# Tuning a minibinder against a UPF0125 protein

Our target was the UPF0125 protein SAMN05421721_10450, from Gammaproteobacteria.

Target sequence: MHIEIAYSGPRGQAWIQVEVPEGTTAAEAIHRSGLLERFPEMDLTTQKIGIFGRFCQPDHPVQEGDRVEIYHPARAVDEDEDDEEDD

Starting minibinder: SNFLTNKQLATIIGMNLFQIVLEGEKTEKPEKEFLEIAKKQIISEDFLNSFENYFDERIKDNKKIGKVDKKKEKKFKKVKKRMLKKFRKIIKQQ

This is the structural model for those sequences.
Amino acid sequence: MHIEIAYSGPRGQAWIQVEVPEGTTAAEAIHRSGLLERFPEMDLTTQKIGIFGRFCQPDHPVQEGDRVEIYHPARAVDEDEDDEEDD
Amino acid sequence: SNFLTNKQLATIIGMNLFQIVLEGEKTEKPEKEFLEIAKKQIISEDFLNSFENYFDERIKDNKKIGKVDKKKEKKFKKVKKRMLKKFRKIIKQQ
């Protein structure tokens, strides 16, 4: 089945089509895509993913024609540490 | 190739901002980051339309499933309008 994967990160953006077997999960599709090798900063343990704007778990099965979206980590790295309060 | 269509780039920017707002996170820093990304290639009316359509359709979808209430919908519309205004400014400066 065919799905798309969309990503934006510090090294650039990607929009790719991936062919995967039925029953493939979102995380498996991302691994099969080669994006993790292309964008070594990508880390699925800290970056949320979704399908058509709805969060999904990495083990969520994809469907024909889905767009898997890998979201920018809004606060995945500690916020500006200068902003940490006392205590 | 690293070159994206206006529709693809607008969707990538829209999907990230939408999720940031949906999660209730602060948007100031991400908005600036995505404006810098938009400046790196030529954008046009197709970009504006694609960004606006993405936000409008995702608001509709998430309202239907109860994930967007009136307060959050107002926040989405504010972010959408602010970003469109800034994208239009980028287009004028190209």

Every structure and binding outcome here was computed rather than measured.

## Round 1: M15R, F34Y, I65L

We began with three swaps. Binder Met15, on helix 1, lay against target Ala6, Glu69 and Tyr71, while Phe34 grazed target His72 and Ile65 met target Arg54. The consequence for predicted binding was a steep decline.

No reliable pose emerged, so contacts could not explain the loss. Perhaps a charged arginine suited methionine's partly nonpolar site poorly. The starting sequence remained our working design.

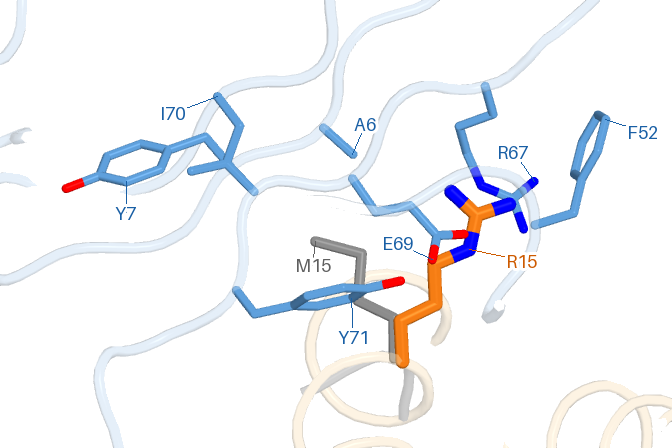
M15R overlaid on the earlier pose near target Ala6, Glu69 and Tyr71, with the old side chain gray, the new one orange and target residues blue. Only one of the repeated predictions is pictured each time, with dashes for its possible hydrogen bonds; the discussion ignores those that don't recur across predictions.

## Round 2: I12L, E23W, E25H

Binder Ile12 nestled among target Ala6, Ser8, Gln13 and Trp15. Glu23 formed a salt bridge with target Lys48 and touched target Phe55, and Glu25 brushed target Ala74. These substitutions reduced predicted affinity.

Leu12 added target Tyr7, Trp23 kept its neighbours without the salt bridge, and His25 found no lasting partner. The binder shifted, suggesting that the new shapes fitted less comfortably. We kept none of them.

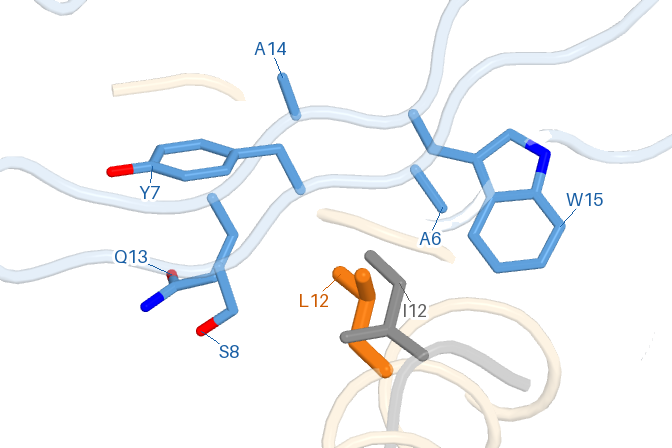
I12L among target Ala6, Tyr7, Ser8, Gln13 and Trp15.

## Round 3: Q8R, E23G, K78Y

Binder Gln8 rested on target Trp15, Glu23 met target Lys48 and Phe55, and Lys78 had no regular partner. Against the target, this form was predicted to perform better than the working design, and replaced it.

Arg8 stayed on target Trp15 and added a salt bridge to target Glu4, while Gly23 and Tyr78 made no steady contact. Arginine can lie along an aromatic ring while reaching an acid, a plausible source of the gain, although three residues changed and the pose moved.

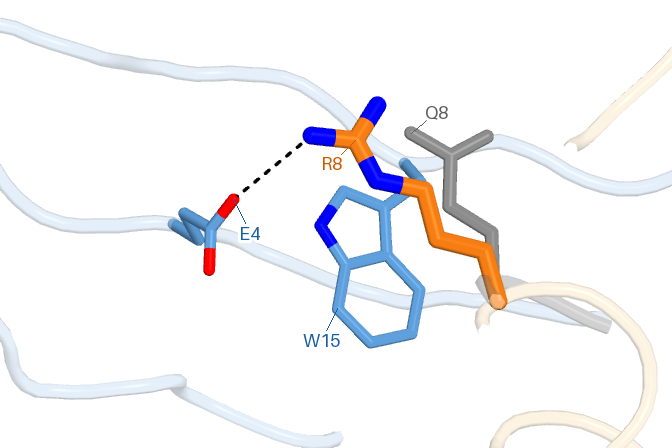
Q8R beside target Glu4 and Trp15.

## Round 4: N16V, E25V

Binder Asn16 hydrogen-bonded to the backbone of target His72, and Glu25, in a loop, leaned on target Arg75. All told, the variant was predicted to bind far more weakly, and we set it aside.

Val16 still touched target His72, Val25 met target Val77, and binder Ile12 lost target Ala6. Valine's side chain cannot hydrogen-bond, which may have been costly at position 16, as may the loss of an acid beside the target's arginine.

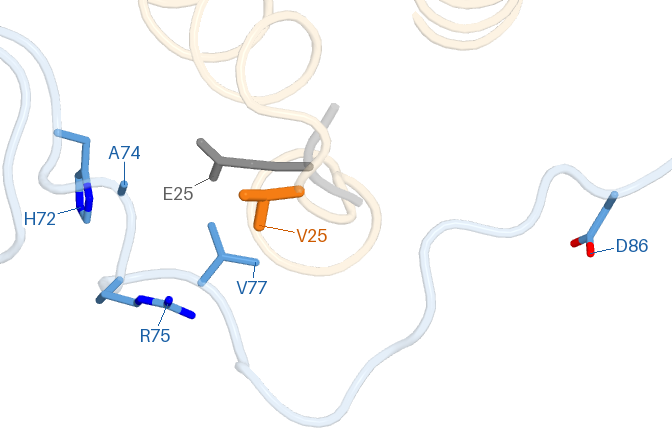
E25V near target Ala74, Arg75 and Val77.

## Round 5: I12L, K75Y

Binder Ile12 still sat among target Ala6, Ser8, Gln13 and Trp15, while Lys75, on helix 4, only skimmed target Glu85. With these swaps in place, the modelled binder underperformed the working design and was dropped.

Leu12 again added target Tyr7, the pose again shifted, and Tyr75 had no stable contact. Two losses sharing I12L suggested that this patch of strands preferred isoleucine's branching, though leucine was never tried alone.

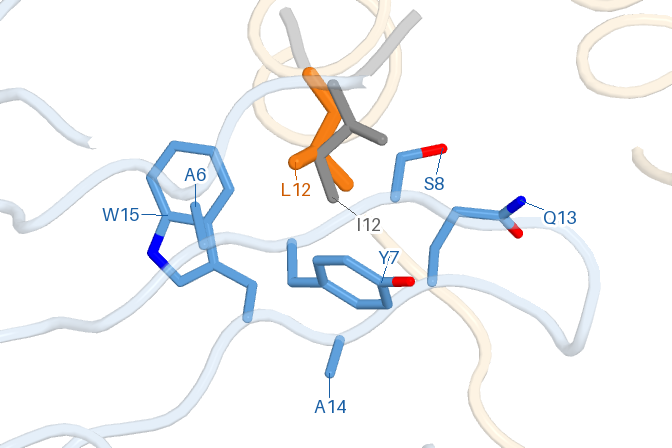
I12L with target Ala6, Tyr7, Ser8, Gln13 and Trp15.

## Round 6: N16F, K26S

Here binder Asn16 held the backbone of target His72, and the loop residue Lys26 lay against target Glu81 and Glu85. For this pair, computed binding worsened sharply, so the working design stood.

The variant could not be placed with confidence. One reading was that phenylalanine both removed a hydrogen bond and crowded the site.

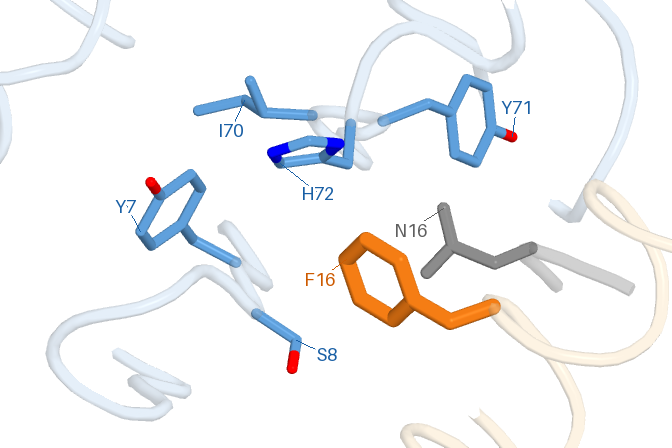
N16F near target Ile70, Tyr71 and His72.

## Round 7: V68S

Binder Val68 sat in a loop, without sustained contact with the target. The substitution enhanced predicted affinity, and we carried it forward.

Ser68 had no target partner either. Elsewhere, binder Glu25 gained contact with target Ala74 and a hydrogen bond to the backbone of target Arg75, which binder Pro30 now touched too. The effect was presumably indirect, perhaps because a small polar residue let the loop settle differently.

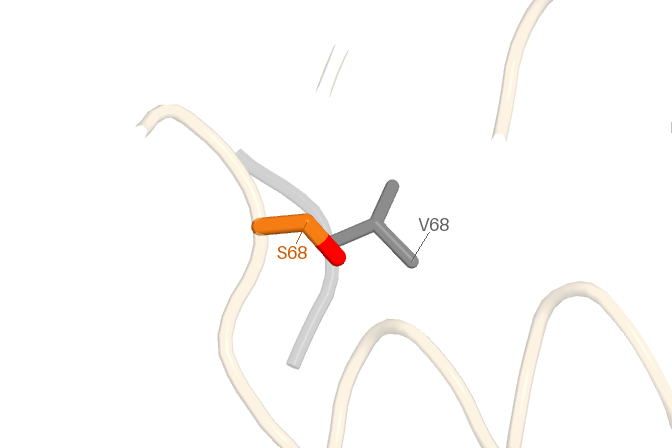
V68S, with no target residue near enough to draw.

## Round 8: R8G, N16Y, K26A

Binder Arg8 engaged target Glu4 and Trp15, Asn16 bonded to target His72, and Lys26 now touched target Asp80. Against the target, this form performed far worse in the prediction and was discarded.

There was no dependable pose to inspect. Glycine could not supply the salt bridge, however, and another large loss had accompanied a change at position 16, pointing to a need for a small polar side chain there.

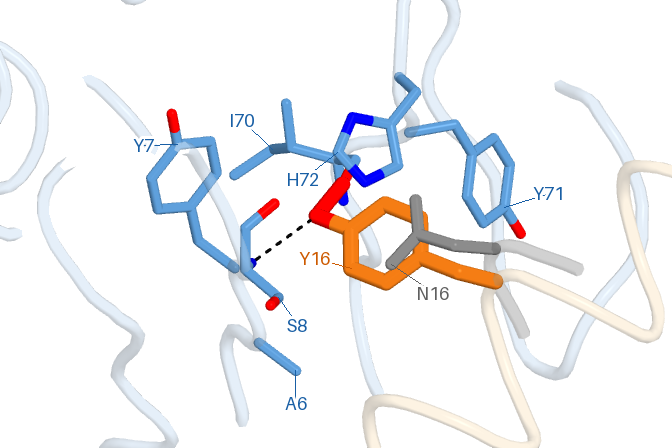
N16Y near target Ser8, Tyr71 and His72.

## Round 9: K29Y, Y54A, R58Y

On binder helix 3, Arg58 hydrogen-bonded to the backbone of target Phe52, and Tyr54 grazed target Gly53, Arg67 and Glu69. Lys29, on helix 2, brushed target Arg75. All told, the variant was expected to bind more weakly, and we left it behind.

Tyr58 lay on target Phe52 and Gly53 and hydrogen-bonded to target Arg67 and Glu69, but Tyr29 and Ala54 had no steady partners. The new bonds apparently did not repay the losses, which included binder Asp61's salt bridge with target Arg54.

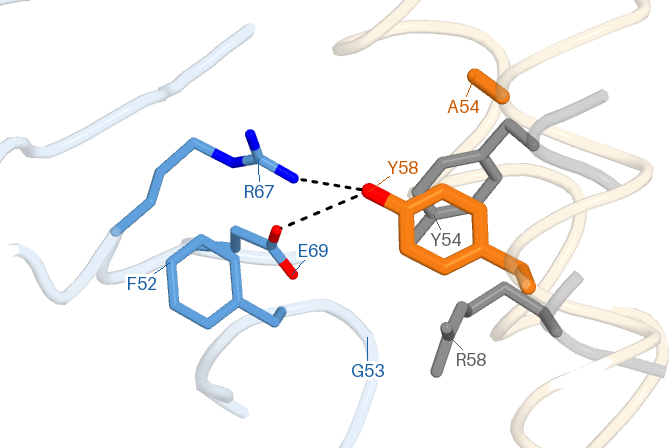
R58Y and Y54A beside target Phe52, Gly53, Arg67 and Glu69.

## Round 10: E25H, I37R, I65M

Binder Glu25 lay against target Ala74 and Arg75, bonding to the latter's backbone. Ile37 skimmed target Ser8 and Gln13, and Ile65 rested on target Arg54. With these swaps, predicted binding fell far below that of the working design, which we retained.

Arg37 hydrogen-bonded to target Ser8, Gln13 and the Gly9 backbone. However, His25 moved to target Val77, Met65 lost its partner, and binder Glu33 lost a salt bridge to target Arg75. Loosening the hold around that arginine may have outweighed the additions.

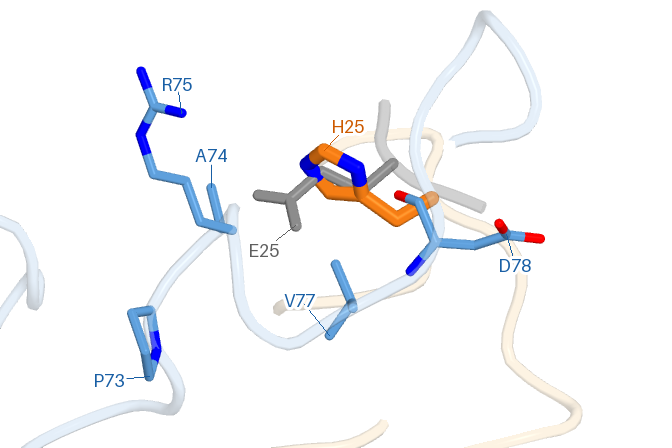
E25H near target Ala74, Arg75 and Val77.

## Round 11: Q19A, E28K

Binder Gln19 touched target Phe55 and Tyr71 and hydrogen-bonded to the backbone of target Gly53, whereas Glu28 had no consistent partner. The consequence of this pair was improved predicted binding, and both joined the working design.

Ala19 kept both aromatic neighbours, binder Leu22 reached target Phe55, and Lys28 met target Glu81 and Asp82. Alanine may have let the helix sit closer, and lysine probably suited the target's acidic tail. Either could have driven the gain.

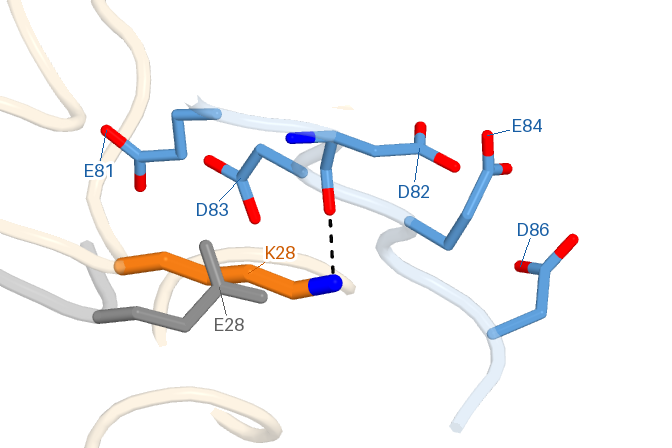
E28K beside target Glu81, Asp82 and Asp83.

## Round 12: A19M

Next came a lone swap at binder Ala19, which faced target Phe55 and Tyr71. The substitution reduced computed affinity, so alanine stayed.

Met19 kept those contacts and added target Gly53, but binder Tyr54 lost its hydrogen bonds to target Gly53 and Glu69. The longer side chain likely crowded its neighbours.

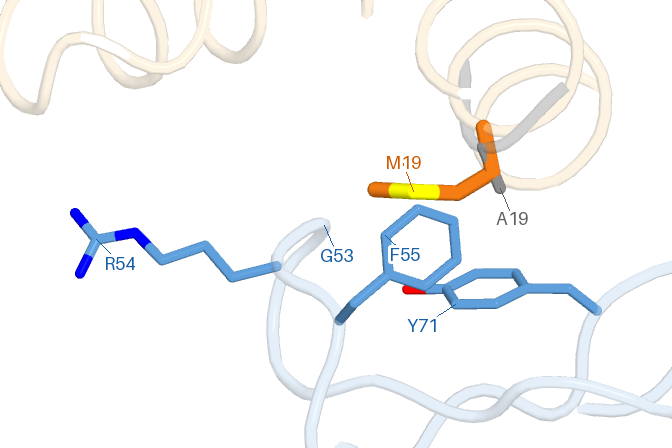
A19M beside target Gly53, Phe55 and Tyr71.

## Round 13: T11I, K26P, N62Q

Binder Thr11 sat on target Trp15, Lys26 touched target Glu81 and Asp83, and Asn62 grazed target Gly53. Against the target, this form was modelled to perform better, and became the working design.

Ile11 remained on target Trp15, while Pro26 and Gln62 made only glancing contacts. The contacts explained little, though isoleucine may have covered the aromatic ring better, and proline may have stiffened the loop.

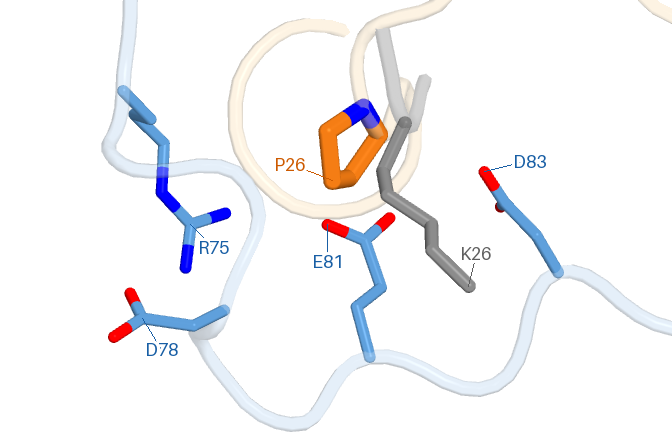
K26P near target Arg75, Glu81 and Asp83.

## Round 14: R82V

Binder Arg82, on helix 4, had no persistent contact with the target. All told, the variant was predicted to bind about as well as the working design.

Val82 was equally unengaged, which probably explained the indifference. We kept arginine.

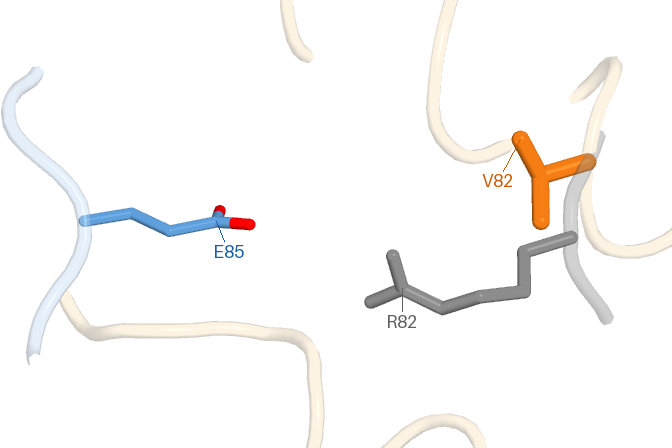
R82V with target Glu85.

## Round 15: N16S, P26I, K74N

Binder Asn16 bonded to the backbone of target His72, Pro26 skimmed target Arg75, Glu81 and Asp83, and Lys74 had no fixed partner. With these swaps, the binder was predicted to underperform the working design, and was not adopted.

Ser16 preserved the hydrogen bond, while Ile26 and Asn74 made no lasting contact. That bond may explain why the loss was milder than with other replacements of Asn16. Serine's shorter reach or the missing proline could account for the shortfall.

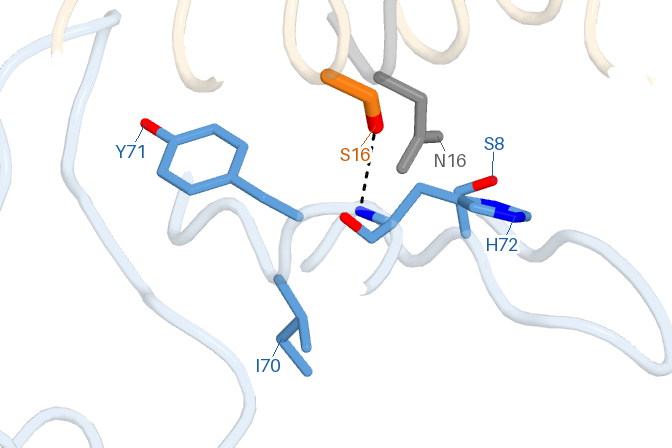
N16S beside target Tyr71 and His72.

## Round 16: M15Y, K29Y

Binder Met15 lay against target Ala6, Glu69 and Tyr71, and Lys29 against target Arg75. For this pair, predicted binding roughly held, leaving the working design unchanged.

Both tyrosines kept those partners, and Tyr15 added hydrogen bonds to the backbone of target Ala6, Tyr7 and Ile70. Meanwhile, binder Ile12 lost target Ser8 and Gln13, and binder Tyr54 lost its bond to target Glu69. Gains and losses seemed to cancel.

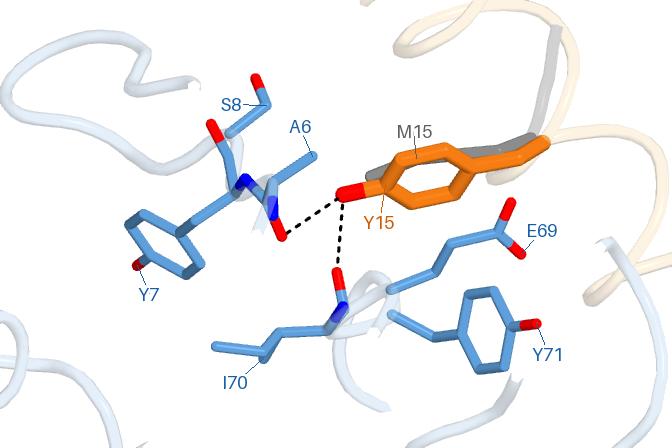
M15Y among target Ala6, Tyr7, Glu69, Ile70 and Tyr71.

## Round 17: R8Q, I37Q

Binder Arg8 paired with target Glu4 and lay on target Trp15, while Ile37 brushed target Ser8 and Gln13. The substitutions lowered expected affinity, and neither was kept.

Gln8 retained only the tryptophan contact, and Gln37 hydrogen-bonded to target Ser8 and Gln13. Those bonds apparently could not replace the salt bridge.

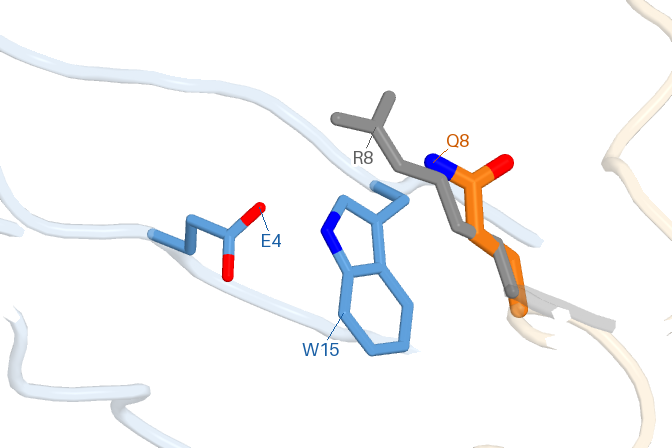
R8Q beside target Glu4 and Trp15.

## Round 18: R8Q, K29G, F34Y

Binder Arg8 again started on target Glu4 and Trp15, with Lys29 on target Arg75 and Phe34 on target His72. Against the target, this form was predicted to perform worse, and we passed it over.

Gln8 lacked the salt bridge, Gly29 lost contact, Tyr34 only grazed target Ser8 and His72, and binder Glu33 lost its hydrogen bond to that histidine. A second loss involving R8Q strengthened the case for arginine without isolating it.

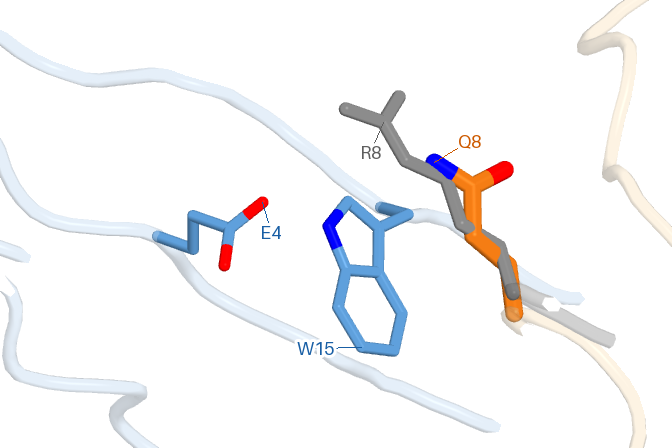
R8Q with target Glu4 and Trp15.

## What this target wants

The best design came from round 13 and carried Q8R, T11I, Q19A, E23G, K26P, E28K, N62Q, V68S and K78Y. Its predicted binding was far better than the start's, with a confidently modelled interface.

Final sequence: SNFLTNKRLAIIIGMNLFAIVLGGEPTKKPEKEFLEIAKKQIISEDFLNSFENYFDERIKDQKKIGKSDKKKEKKFKYVKKRMLKKFRKIIKQQ

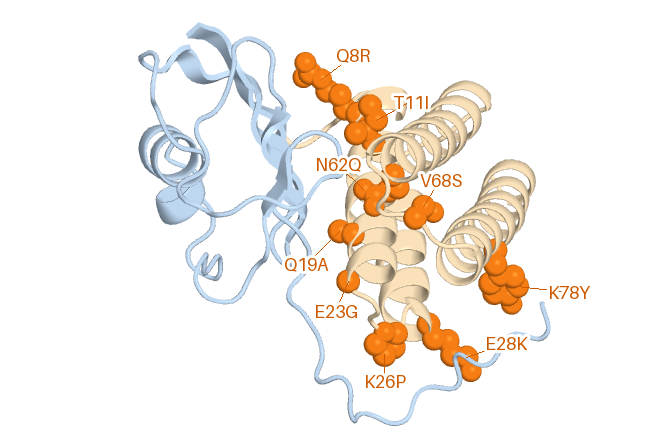
The final complex, with the target pale blue, the binder pale orange and side chains changed from the start as orange spheres.

The predictions favored an interface built on binder helix 1. They preferred arginine at 8 for target Glu4 and Trp15, and isoleucines at 11 and 12 against that same tryptophan. Position 15 took methionine or tolerated tyrosine, 16 did best with asparagine bonding to the backbone of target His72, and 19 with a small alanine against target Phe55 and Tyr71.

Around that core, they favored keeping binder Glu25, Lys29, Glu33 and Phe34 along the target loop from His72 to Arg75. On helix 3, binder Tyr54, Arg58 and Asp61 supplied polar links to target Glu69, Phe52 and Arg54, respectively. Away from the interface, serine was preferred to valine at binder position 68.

The predictions argued against replacing binder Arg8 or Asn16, and against leucine at 12, arginine at 15 or methionine at 19, although only the last was tested alone. They also cautioned against chasing new hydrogen bonds at the expense of existing contacts.